# Shaping a nanobody against a Duganella toxin-domain protein

Our target is a bacterial toxin 43 domain-containing protein from an unclassified Duganella, or possibly one domain of it: MAEKASGWPVTGGSGPAAGIIGITDTTSVRALCRYYPPGNGVEFVYVPSARQFVTGRPSICSFNGSPHQQLAHSINAVHSYVLGGMLQRGPHGEFLTNEQSGHYGQNWTNFYRHFLPKWLAEMTGLAVRHQSWEAK

Our starting binder is this nanobody: QVKLEESGGGLVQAGGSLRLSCAASGRTSSIAITGWFRQTPGKERELVAAIVSASGYIHYADSVKGRFTISRDNAKSTVYLQMNSLKPEDTAVYYCAAVLPGIPKDYWGPGTQVTVSS

The site is largely helical, presenting the target's Phe111, Tyr112, Phe115, Trp119 and Glu122, with Pro48 through Arg51 and Tyr81 nearby. All three nanobody CDR loops take part, along with some framework. Numbering runs sequentially along each chain, without an antibody scheme.

Every structure and effect on binding here is computed, reflecting how a structure prediction model judges the interface, and none is measured. Each step starts from the best design so far, the incumbent.

## CDR1 and its surroundings

We begin with G35Y and G102S. These binder glycines only graze the target's Phe111 and Tyr81, respectively. Predicted binding is far weaker. The variant cannot be placed reliably, so contacts cannot tell us which replacement is responsible.

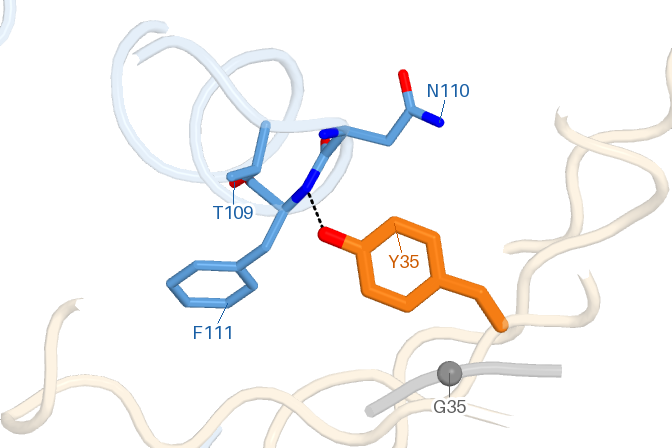
G35Y beside target Thr109, Asn110 and Phe111, with the old side chain gray, the new one orange and target residues blue. Each close-up shows one of several predicted models, with close polar atoms joined by dashes; the text follows the consensus of the predictions, so the two can differ.

Next comes A32L, at a CDR1 alanine with no consistent target contact. Predicted binding becomes much stronger, and this is our new incumbent. Leu32 rests against the target's Pro48 and Ser49, suggesting that the longer nonpolar side chain covers loop surface that alanine cannot reach. Elsewhere, binder Pro104 picks up target Tyr81, while binder Leu47 and Tyr57 let go of target Lys118 and Arg51.

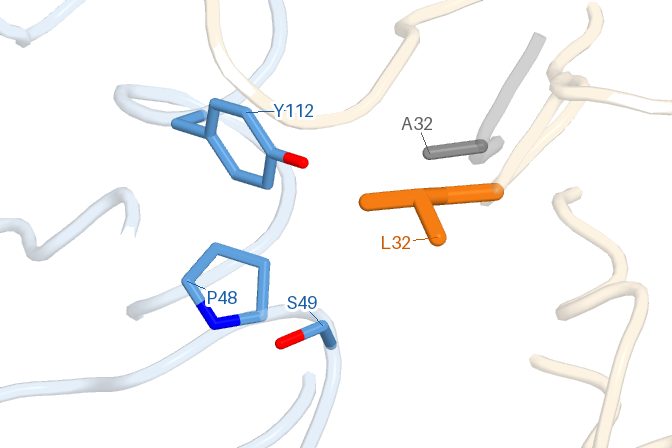
A32L with target Pro48, Ser49 and Tyr112.

## The helical face and neighboring loops

Now we pair T34S with Y57R. The binder's Thr34 brushes target Phe111, while Tyr57, in CDR2, lies against target Phe115, Trp119 and Met123 and hydrogen-bonds to Glu122. The result is much weaker predicted binding, with no dependable pose. Arginine may be a poor substitute for a ring on that hydrophobic patch, although the serine could contribute.

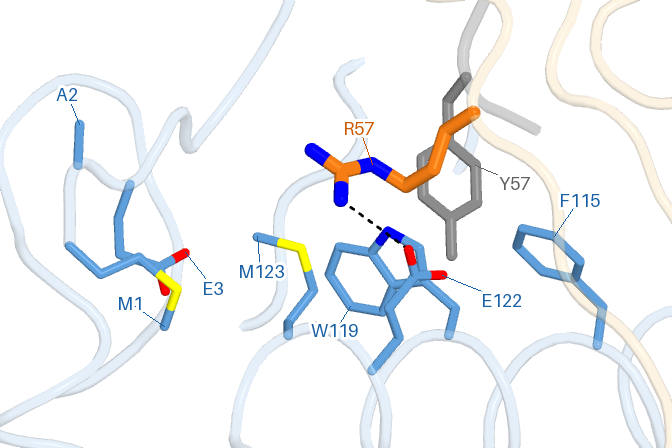
Y57R with target Phe115, Trp119, Glu122 and Met123.

Consider G56S with D106S. Binder Gly56 has no regular partner. Asp106, in CDR3, hydrogen-bonds to the target's Thr109 and the backbone of Asn110 and Phe111. Predicted binding weakens sharply, and the placement is uncertain. A carboxylate suits the exposed backbone amides at the start of a helix, so losing it is a plausible cause, though not an isolated one.

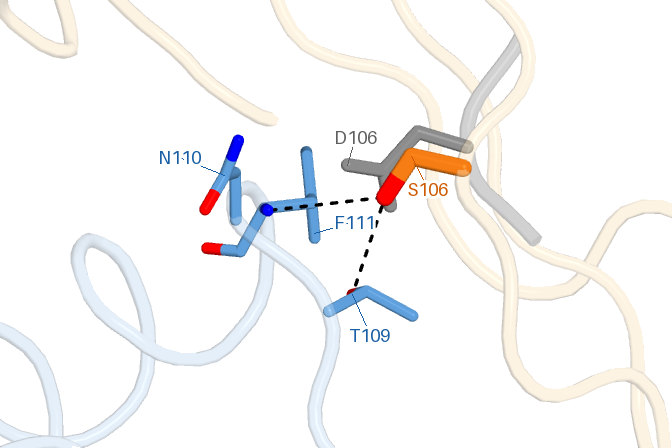
D106S with target Thr109, Asn110 and Phe111.

With L32R, we revisit the leucine lying against target Pro48 and Ser49. This gives far weaker predicted binding and no trustworthy pose. Since leucine outperforms both alanine and arginine, the position seems to want reach together with nonpolar character.

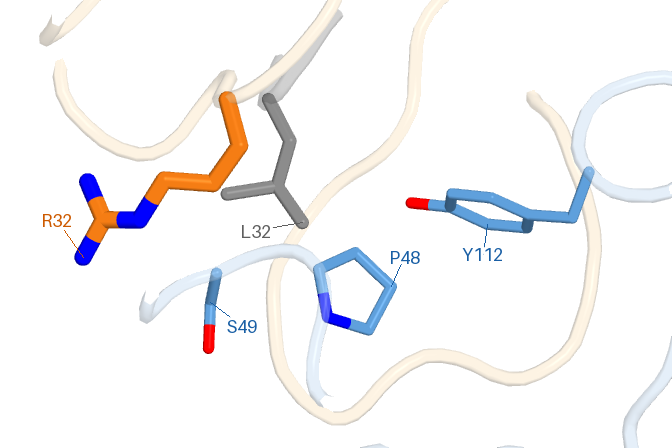
L32R with target Pro48, Ser49 and Tyr112.

## CDR3 at the aromatic rings

This step combines V99F and L100Y. Binder Val99 nestles against the target's Phe111 and Tyr112, whereas Leu100 makes no lasting contact. Binding is predicted to be much weaker. Without a reliable pose, we can only suspect that phenylalanine crowds the target's rings, and the tyrosine may also matter.

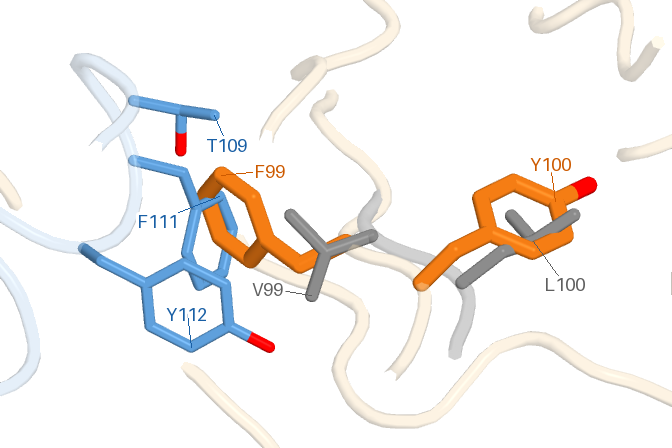
V99F and L100Y laid onto the earlier design's pose, with target Thr109, Phe111 and Tyr112.

What about V99K alone, at that same valine beside target Phe111 and Tyr112? Predicted binding is far weaker, and the A32L design remains the incumbent. No convincing arrangement emerges, but burying a long, charged side chain on this nonpolar surface would probably be costly.

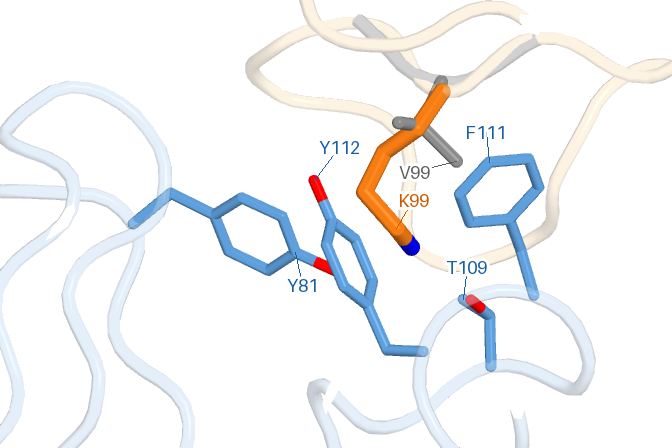
V99K laid onto the earlier design's pose, with target Tyr81, Thr109, Phe111 and Tyr112.

## From target Arg51 to Phe111

We turn to S55D and P101R. Ser55, in CDR2, touches the target's Arg51, and Pro101, in CDR3, has no stable contact. Predicted binding is stronger, so both replacements carry forward. Asp55 forms a salt bridge with Arg51, and binder Tyr57 regains its contact with that arginine. The new Arg101 only skims target Ser49. Charge pairing is the likelier explanation, but this step does not separate the two replacements.

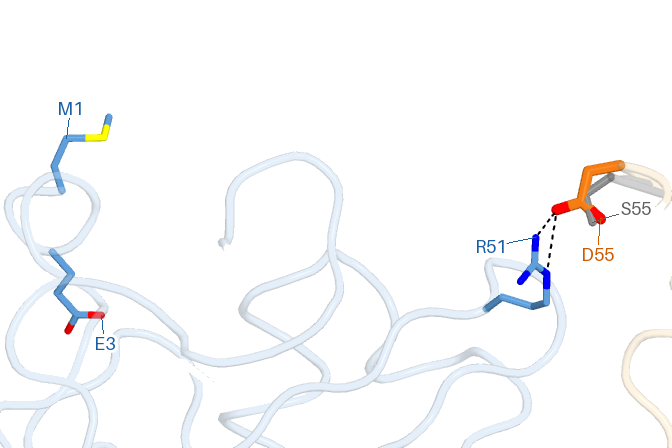
S55D with target Met1, Glu3 and Arg51.

Now take A97S with V99F. Both original CDR3 residues sit against target Phe111, and the valine also meets Tyr112. We get much weaker predicted binding and an unsettled pose. Both variants carrying Phe99 thus fare badly, which fits crowding, although each includes a second replacement.

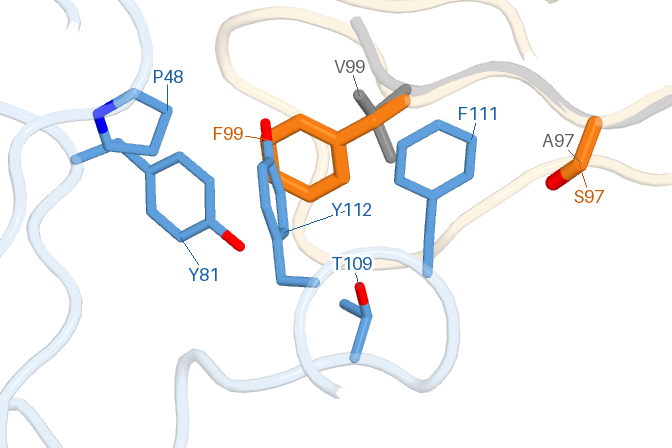
V99F and A97S laid onto the earlier design's pose, with target Tyr81, Phe111 and Tyr112.

Our next pair is I33A and A54V. Ile33, in CDR1, contacts target Phe111 and Phe115, while Ala54, in CDR2, has no consistent partner. Predicted binding strengthens, making this the incumbent.

Ala33 keeps only Phe111, and Val54 reaches the target's Ser49 and Ala50. Their neighbors adjust: binder Val52 now meets target Phe115, Leu32 meets Tyr81, and Asp106 meets Asn110, while binder Ala97 and Pro104 lose Phe111 and Tyr81. Perhaps trimming one side chain and enlarging another lets the nanobody settle differently, but neither earns the credit alone.

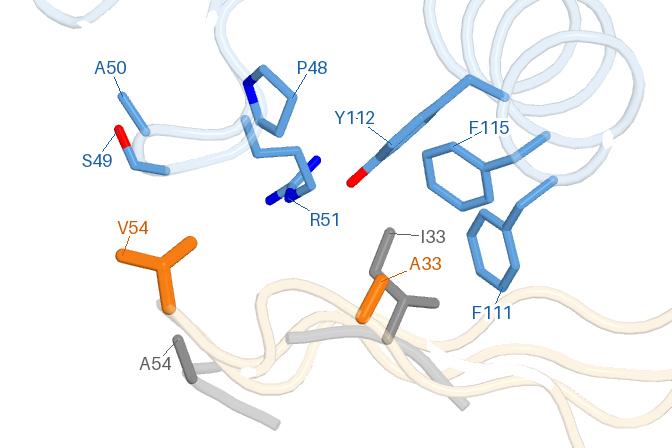
I33A and A54V with target Ser49, Ala50, Phe111 and Phe115.

## Across CDR2 and CDR3

Here we try Y57F and G102A. Binder Tyr57 touches target Arg51, Phe115, Trp119 and Met123 and hydrogen-bonds to Glu122. Gly102 lightly meets target Tyr81. Predicted binding comes out far weaker. Phe57 preserves the ring contacts but loses the hydrogen bond, and Ala102 still only grazes Tyr81. Binder Val54 also slips off target Ser49 and Ala50. The missing hydroxyl is a reasonable suspect, as is reduced flexibility in CDR3.

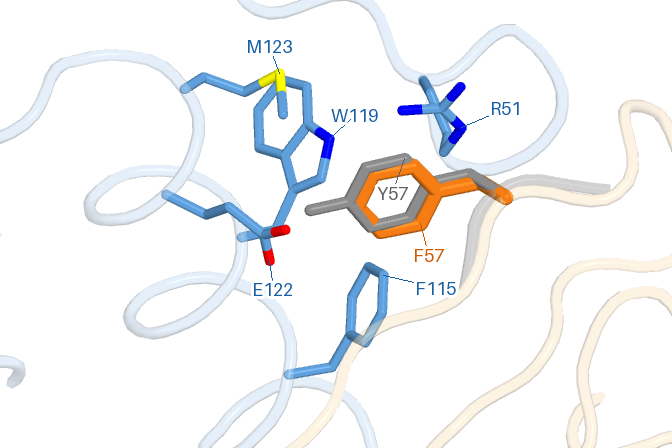
Y57F with target Arg51, Phe115, Trp119, Glu122 and Met123.

V54Y and G102L enlarge the valine on target Ser49 and Ala50 and the glycine at the edge of target Tyr81. The pair makes predicted binding weaker. Tyr54 retains both partners and Leu102 now leans on Tyr81, but binder Leu32 loses target Pro48. The extra bulk may disturb the neighboring fit.

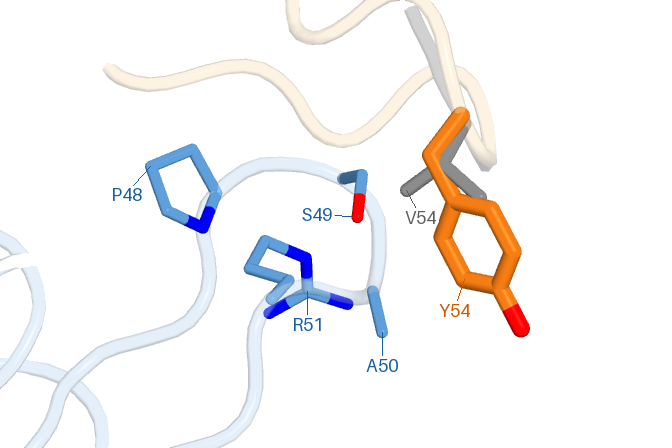
V54Y with target Pro48, Ser49, Ala50 and Arg51.

Next are D55T and P104G, replacing the aspartate paired with target Arg51 and the proline against target Asn107. Much weaker predicted binding follows, with no reliable pose to inspect. Threonine lacks the charge for a salt bridge, and glycine may loosen CDR3, so either could be responsible.

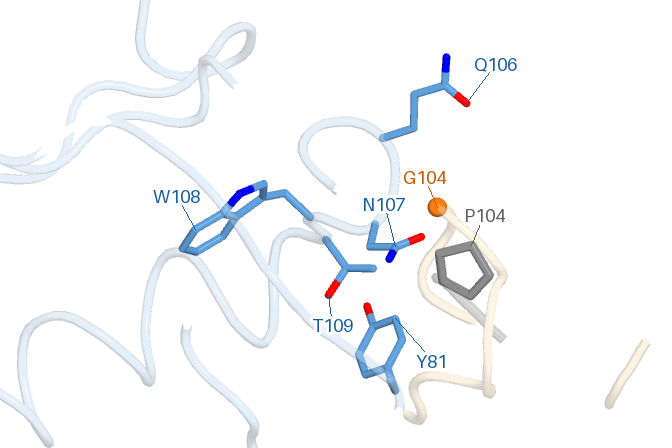
P104G with target Tyr81, Gln106, Asn107, Trp108 and Thr109.

## CDR2 and CDR1 at the target's phenylalanines

Y57T changes only the tyrosine that spans target Arg51, Phe115, Trp119 and Met123 and bonds to Glu122. Predicted binding is far weaker. Thr57 retains just a glancing contact with Arg51, and although binder His59 picks up Trp119, several other contacts disappear. Threonine has a hydroxyl too, but apparently lacks the reach and broad surface this patch calls for.

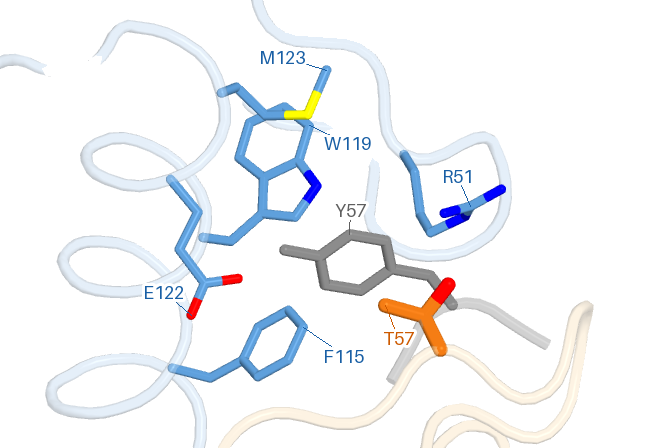
Y57T with target Arg51, Phe115, Trp119, Glu122 and Met123.

Then we have V52L with D55N. Binder Val52 sits against target Arg51 and Phe115, and Asp55 makes the salt bridge to Arg51. Predicted binding weakens greatly. Leu52 keeps both partners, but Asn55 scarcely reaches the arginine, and binder Leu32, Val54 and His59 each lose some packing. Asparagine resembles aspartate without its charge, which points toward the salt bridge, though the leucine may share the blame.

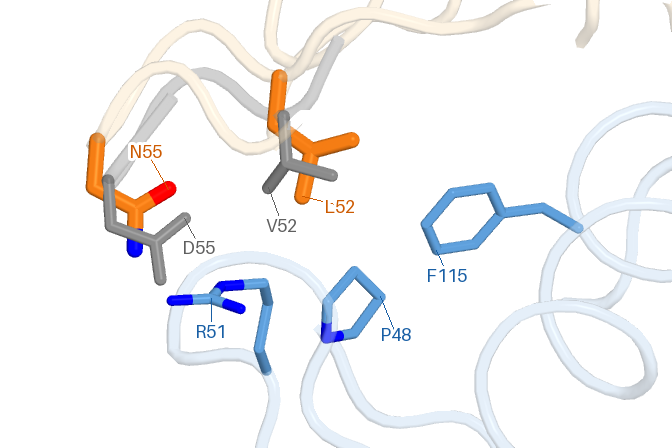
V52L and D55N with target Pro48, Arg51 and Phe115.

T34R replaces the CDR1 threonine that brushes target Phe111. Predicted binding is essentially unchanged, and the incumbent stays. Arg34 makes the same marginal contact, suggesting that this side chain points mostly away from the interface.

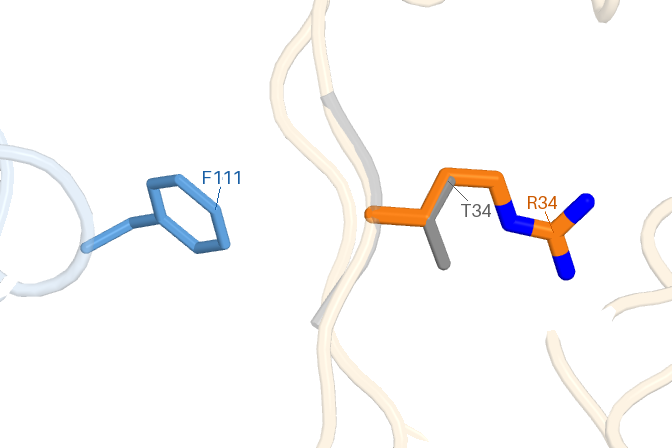
T34R with target Phe111.

## The whole interface

The best design carries A32L, I33A, A54V, S55D and P101R. Its interface is modelled with confidence, and its predicted binding is far stronger than the starting nanobody's.

Here is its sequence: QVKLEESGGGLVQAGGSLRLSCAASGRTSSILATGWFRQTPGKERELVAAIVSVDGYIHYADSVKGRFTISRDNAKSTVYLQMNSLKPEDTAVYYCAAVLRGIPKDYWGPGTQVTVSS

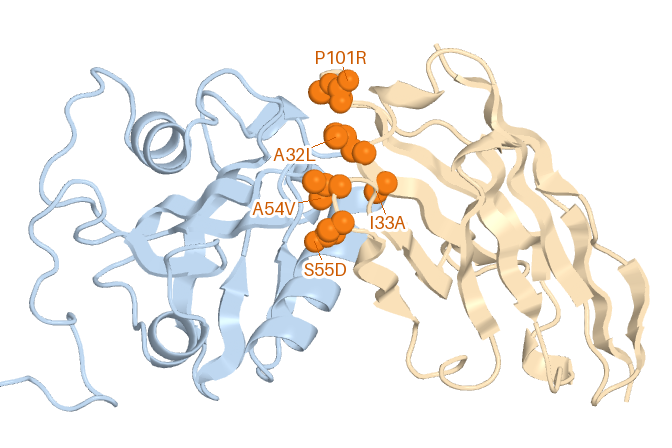
The whole final complex, with the target pale blue, the binder pale orange and side chains that differ from the start as orange spheres.

So what does this target want? The predictions favor nonpolar cover for its Phe111, Tyr112 and Phe115, supplied by the binder's compact Ala33, Ala50, Val52 and Val99 and framework Phe37 and Leu47. Over the target's loop from Pro48 to Ala50, they favor leucine at binder position 32 and, less certainly, valine at 54.

Around that core, they favor matched polar partners: binder Asp55 for target Arg51, binder Asp106 for the start of the helix by Thr109, and binder Tyr57, which covers hydrophobic surface while joining His59 in hydrogen bonding to target Glu122.

The clearest things to avoid, according to these predictions, are long, positively charged side chains at binder positions 32 and 99 and a short one at 57. Paired replacements also caution against removing either aspartate's charge or the Tyr57 hydroxyl, and against adding large rings at 35, 54 or 99.